# Substitutions in a minibinder against adenosylcobinamide kinase

The target is adenosylcobinamide kinase from Bacillaceae.

Target sequence: MYFITGGSFNGKGKWVRKHFRLKRSDTEWVRLFTEGLEEVHPSKPVLVLEGLEYAVRFALQRGDGDIREEFFHRIEELKKWEEEHPERKVIWIGSEIGKGIVPVDRISREWRDVTGWVYQDLAERSHNVWLVWYGMATSIKG

Starting binder: SEEEIAEAIDEAIDEVDERIGQAFAAGISSEDMSILERRYEHLNYLAAKGGREFFKSFLNARNIILKIIKKIMQ

Predicted starting complex, target first:
């Protein structure tokens, strides 16, 4: 799996499309702004999951169970799906919310902490991790 | 076609992302930044709903954000 993080409004989505040379014919781009990760069912070999920090916030607002553990299990399921076929690729995009552009009045402590833990778990299970800041991408794992 | 709509949505989100990033780099107030972020979230909500049904609402939301940015950056 691939994890692209960095600042909000730093062009991560555009960078991912260009870097991976994504084609609409083989790529499913999921914007995690309506429902949680449990509704994601891969339909194409390349799966992009954008807005991971919002998926965490959405899950916290529902208030059920251990959110970190729920995300860990879903990450493991998608990792297994990717490994079943060599053409498959899972690409996660999530903005850093503990520092930088997101206004403090829109950040709860719980949202910041749980998102940080989910990002840590995801980074450990990703082959590559990229940091995108000020329109520049740096590989920090892989 | 649905494919053309999806492409237009992706391009519009990339444009809005860039314009908000430029506004932040230019030193806009935290209040203005909060307004832009809230509207960006709504834009992505409409994009996630997707399809022809939400496309008009999506374009209206996009135009509102660009108008707000233009006013802030004057």
């Amino acid at each position: 799996m691939y994890f692209i993080t960095g600042g909000s409004f730093n062009g991560k989505g555009k960078w991912v499309r260009k870097h991976f040379r994504l084609k609409r014919s083989d790529t499913e781009w999921v914007r995690l702004f309506t429902e949680g990760l449990e509704e994601v069912h891969p339909s194409k070999p390349v799966l992009v999951l954008e807005g991971l920090e919002y998926a965490v916030r959405f899950a916290l607002q529902r208030g059920d169970g251990d959110i970190r553990e729920e995300f860990f299990h879903r990450i493991e399921e998608l990792k297994k799906w990717e490994e079943e076929h060599p053409e498959r690729k899972v690409i996660w995009i999530g903005s850093e919310i503990g520092k930088g552009i997101v206004p403090v009045d829109r950040i709860s402590r719980e949202w910041r902490d749980v998102t940080g833990w989910v990002y840590q778990d995801l980074a450990e299970r990703s082959h590559n991790v990229w940091l995108v800041w000020y329109g520049m991408a740096t590989s920090i794992k892989g | 076609s649905e494919e053309e709509i999806a492409e237009a949505i992706d391009e519009a989100i990339d444009e809005v992302d860039e314009r908000i990033g430029q506004a932040f780099a230019a030193g806009i107030s935290s209040e203005d930044m909060s307004i832009l972020e809230r509207r960006y979230e709504h834009l992505n909500y409409l994009a996630a709903k997707g399809g022809r049904e939400f496309f008009k609402s999506f374009l209206n939301a996009r135009n509102i954000i660009l108008k707000i940015i233009k006013k802030i950056m004057q």

All structures and outcomes here were computed, and none was measured in an assay.

## Round 1: F24->M

The binder's F24, in helix 1, rested against the target's I101. With methionine there, predicted binding was essentially unchanged, and the starting design remained the baseline. M24 touched target F9 and I101, suggesting that a flexible hydrophobic chain can stand in for the ring.

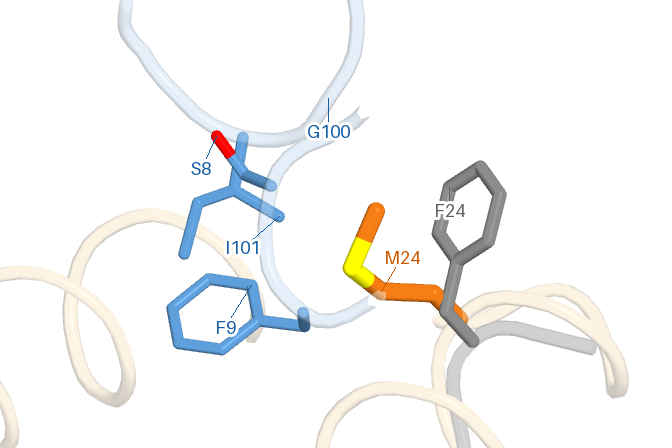
F24->M near target F9 and I101, with the old side chain gray, the new one orange and target residues blue. Only one of the repeated predictions is pictured each time, with dashes for its possible hydrogen bonds; the discussion ignores those that don't recur across predictions.

## Round 2: D10->F

Binder D10, in helix 1, formed salt bridges with target R17, R24 and R31. Phenylalanine improved predicted binding and entered the baseline. F10 lay against target R17 and W29, while binder A47 reached target R31. Covering a tryptophan and an arginine with a ring probably outweighed the lost salt bridges, which can be worth little when exposed to water.

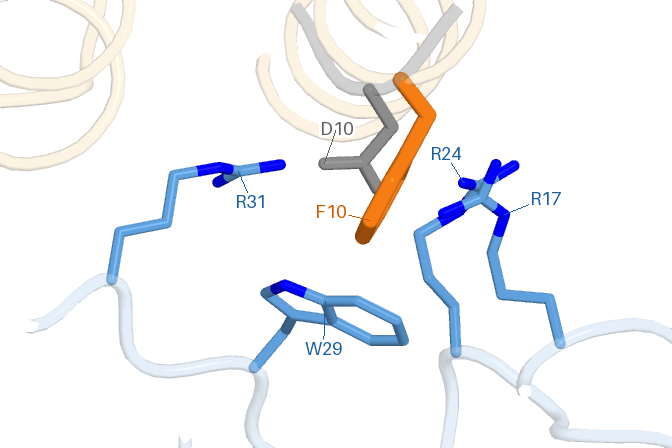
D10->F among target R17, R24, W29 and R31.

## Round 3: A6->E and D14->F

In helix 1, binder A6 only grazed target R24, while D14 touched target K14 and paired with R17. Predicted affinity increased, and both substitutions were kept. E6 formed a salt bridge with target R24, F14 covered target G13, K14 and R17, and binder E7 now paired with R17. The ring plausibly used the room over the glycine, though either change could explain the gain.

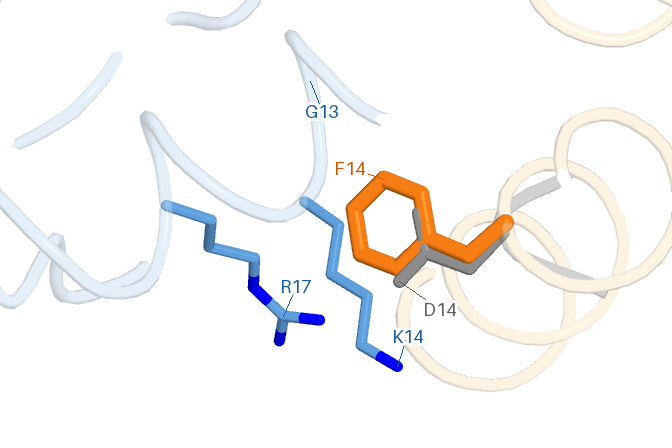
D14->F beside target G13, K14 and R17.

## Round 4: D17->E and A47->I

Binder D17 touched target F9 and hydrogen-bonded to the backbone of G11; A47, in helix 2, touched target R31. The pair ranked far worse and was dropped. E17 lost the hydrogen bond and sat near the like charge of target E50, while I47 still met R31. The longer acid may have been misplaced, but crowding by isoleucine could also have contributed.

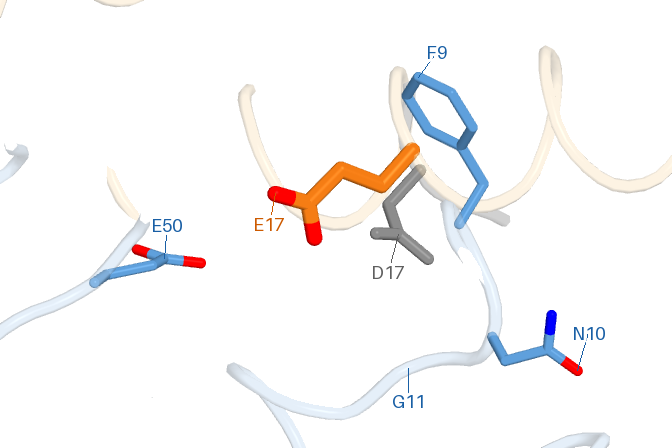
D17->E near target F9, G11 and E50.

## Round 5: F24->L and Y40->K

Binder F24 and Y40, one from each helix, both leaned on target F9. Predicted binding was reduced, so the baseline stood. Both new residues still touched F9, and L24 also met target G100 and I101. However, binder D17 lost its backbone hydrogen bond, and E41 lost target Y54 and R57. Replacing both rings may have shifted the binder.

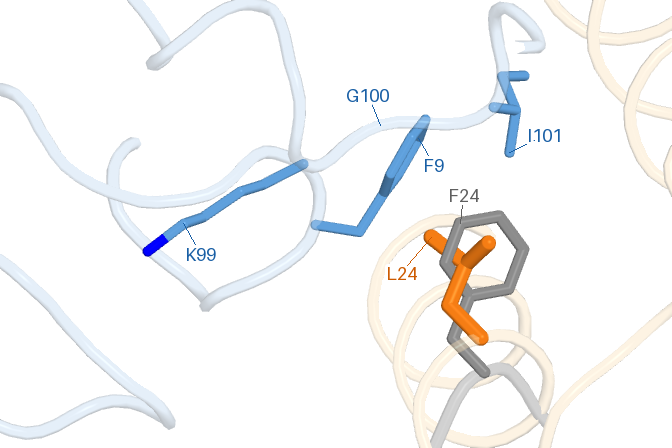
F24->L beside target F9, G100 and I101.

## Round 6: D17->E and F24->R

Binder D17 and F24 both contacted target F9, with D17 also bonding to the G11 backbone. The predicted effect was negative, and neither substitution was retained. R24 of the binder traded F9 for a hydrogen bond to the backbone of target S8. E17 again missed G11, suggesting that this bond needs aspartate's shorter reach, although glutamate was never tried alone.

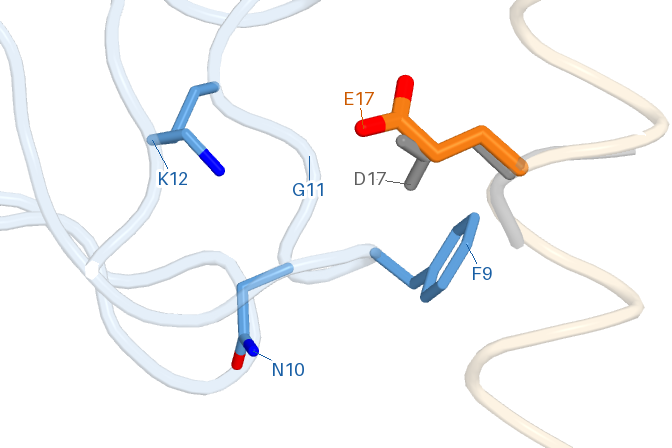
D17->E beside target F9, N10, G11 and K12.

## Round 7: F14->Q and Y40->V

Binder F14 covered target G13, K14 and R17, and Y40 lay against target F9. The changes were computed to be strongly unfavorable and were discarded. No reliable binding pose emerged, so there were no new contacts to interpret. Losing two broad aromatic surfaces at once is a plausible cause.

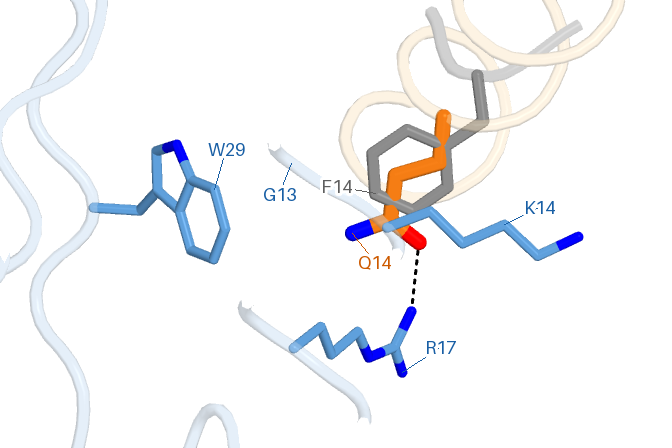
F14->Q with target G13, K14, R17 and W29.

## Round 8: I13->Q and N44->M

Binder I13, in helix 1, touched target R31, and N44, in helix 2, touched target F33. This variant ranked better and became the baseline. Q13 hydrogen-bonded to target R31 and E50, as suits an amide that can both accept and donate. M44 spanned R31 and F33. Further along, binder S34 bonded to target D105, and E37 met target P103 and R106. Either substitution, or both, may have improved the fit.

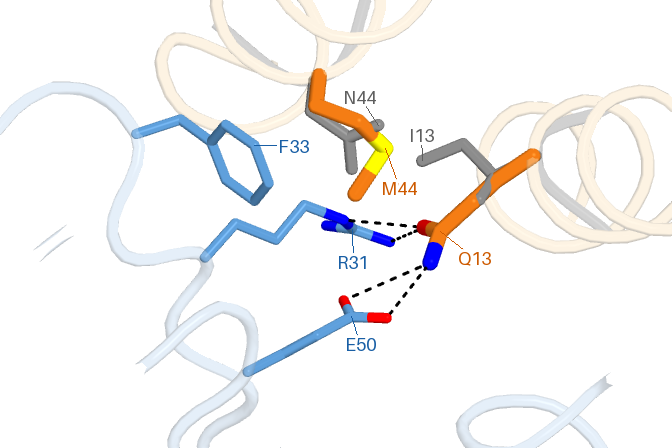
N44->M and I13->Q with target R31, F33 and E50.

## Round 9: G21->F and E41->M

Binder G21, in helix 1, scarcely reached target F9. E41, in helix 2, touched target F33 and Y54 and formed salt bridges with R57 and R106. Predicted affinity decreased sharply, leaving the baseline in place. F21 contacted target F9, N10 and Y134, but binder D17 lost its hydrogen bond. M41 kept the aromatic contacts without the salt bridges. Crowding, lost charge pairing or both could be responsible.

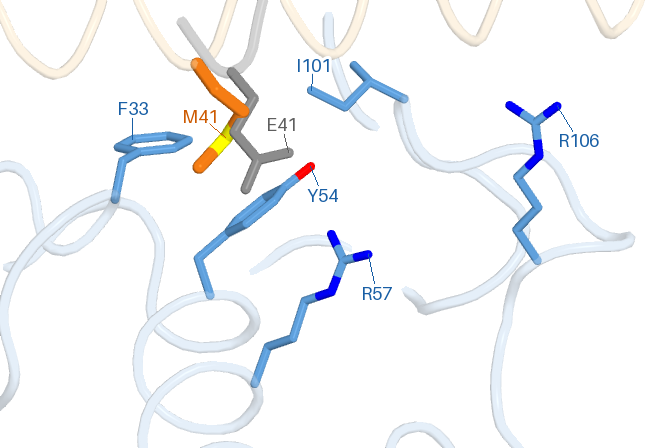
E41->M among target F33, Y54, R57 and R106.

## Round 10: M44->V

Binder M44 lay across target R31 and F33. Valine reduced predicted binding, so methionine stayed. V44 reached only F33, and binder E41 lost its salt bridge to target R106. Valine was probably too short to span the site, and its branched shape is also less suited to a helix.

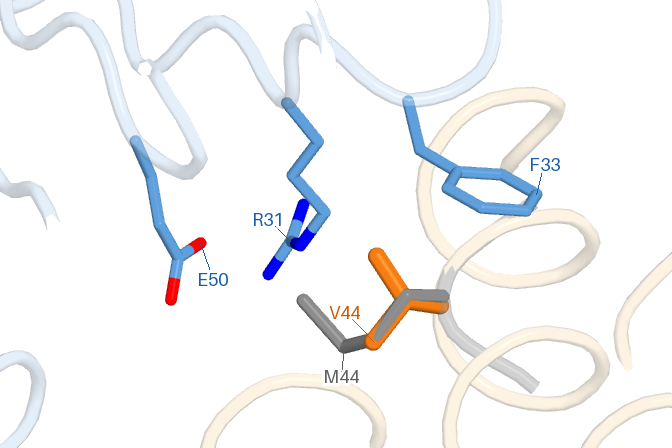
M44->V near target R31, F33 and E50.

## Round 11: F14->S

Binder F14 sat over target G13, K14 and R17. With serine, the design ranked far worse and was set aside. The model could not place it confidently on the target. This single change suggests that the ring was an anchor: serine offers neither its surface nor the salt bridge of the original aspartate.

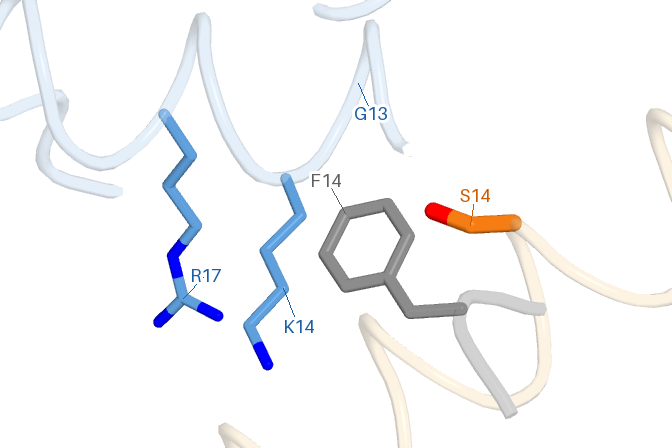
F14->S beside target G13, K14 and R17.

## Round 12: S34->A

Binder S34, in helix 2, touched target P103 and R106 and hydrogen-bonded to D105. The predicted effect was about neutral, and serine was retained. A34 kept only the R106 contact, so the hydrogen bond apparently contributed little.

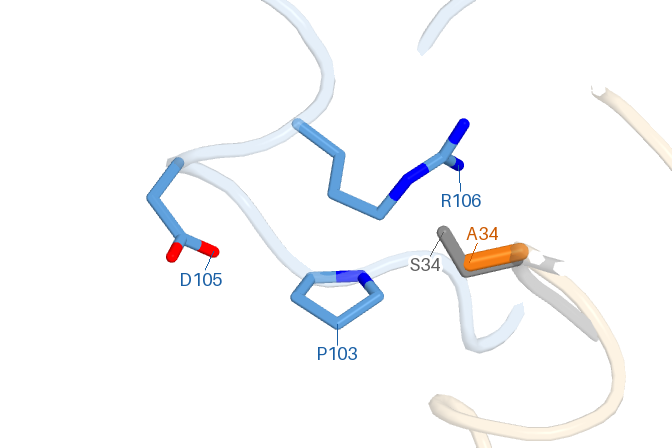
S34->A near target P103, D105 and R106.

## Round 13: E6->A and M44->K

Binder E6 paired with target R24, and M44 rested on target R31 and F33. Predicted binding was greatly reduced, and the baseline held. The binder adopted another pose, with A6 hardly reaching R24 and K44 forming a salt bridge to target E35. Lysine may have been repelled by R31, though the lost salt bridge at position 6 could also have mattered.

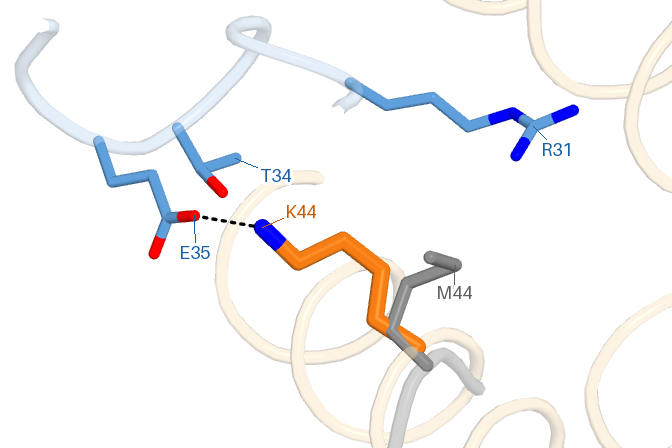
M44->K with target R31, T34 and E35, with the old binder laid onto the new pose.

## Round 14: M33->R

Binder M33, in helix 2, touched target P103. Arginine left predicted affinity about the same and was not adopted. The binder's R33 made no persistent target contact, which suggests that this position carried little of the interface.

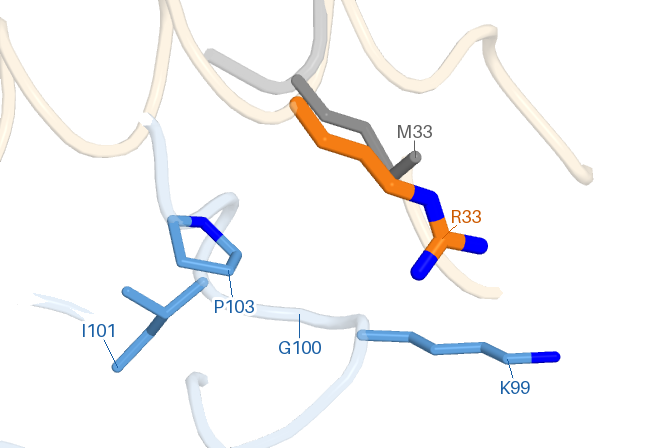
M33->R near target I101 and P103.

## Round 15: F10->I and E37->R

Binder F10 lay against target R17 and W29. E37, in helix 2, touched target F9 and P103, hydrogen-bonded to Y54 and paired with R106. The predicted effect was strongly negative, and both changes were rejected. In an altered pose, I10 touched only R17, while R37 met target F33 and F58 and bonded to the F33 backbone. Repulsion from R106 and the lost W29 contact are both plausible causes.

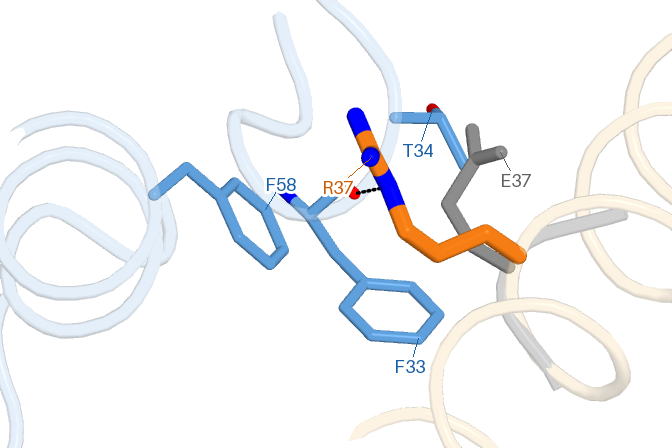
E37->R with target F33, T34 and F58, with the old binder laid onto the new pose.

## Round 16: G21->W and K49->S

Binder G21 made only glancing contact with target F9, and K49, in helix 2, touched target T34. Predicted affinity decreased steeply, so the baseline was kept. No dependable pose was found. Together with round 9, this hints that position 21 lacks room for a large ring, although neither round isolated it.

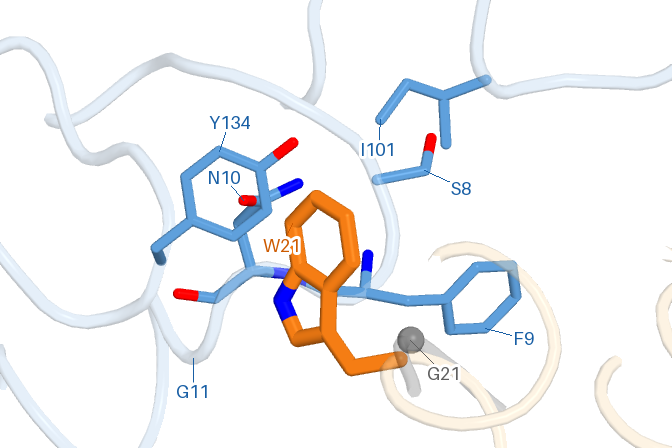
G21->W near target F9, N10, G11 and Y134, with the variant laid onto the earlier design's pose.

## Round 17: E41->R and M44->F

Binder E41 paired with target R57 and R106, while M44 spanned target R31 and F33. The combination was computed to be highly unfavorable and was not carried forward. Its pose was too uncertain to interpret. Arginine would face two like charges, and a rigid ring might fit poorly where methionine could bend.

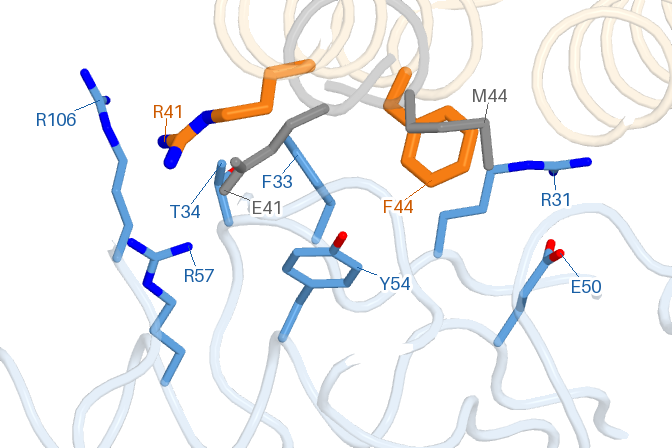
E41->R and M44->F with target R31, F33, R57 and R106.

## The resulting design

The best design came from round 8 and carried A6->E, D10->F, I13->Q, D14->F and N44->M. It ranked far better than the start, with a confidently predicted interface.

Final binder: SEEEIEEAIFEAQFEVDERIGQAFAAGISSEDMSILERRYEHLMYLAAKGGREFFKSFLNARNIILKIIKKIMQ

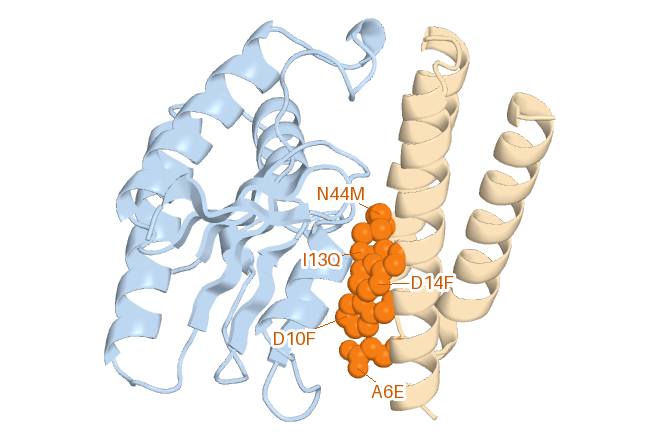
The whole final complex, with the target pale blue, the binder pale orange and side chains that differ from the start as orange spheres.

## What this target wants from a binder

The predictions favor aromatic rings at binder positions 10 and 14, covering target W29, R17, K14 and G13, and a long, flexible hydrophobic chain at 44, across target R31 and F33. Single substitutions support these three choices.

Paired changes give less certain support to glutamine at binder position 13 for target R31 and E50, aspartate at 17 for the target's G11 backbone, and tyrosine at 40 against target F9. They also favor glutamates at 6, 37 and 41, facing target R24, R106 and R57. Binder position 24 accepted phenylalanine or methionine, while 33 and 34 tolerated the changes tried.

The predictions argue against a small polar residue at binder position 14 or valine at 44. More tentatively, they disfavor large rings at 21, a longer acid at 17, and positive charges at 37, 41 or 44, close to the target's arginines.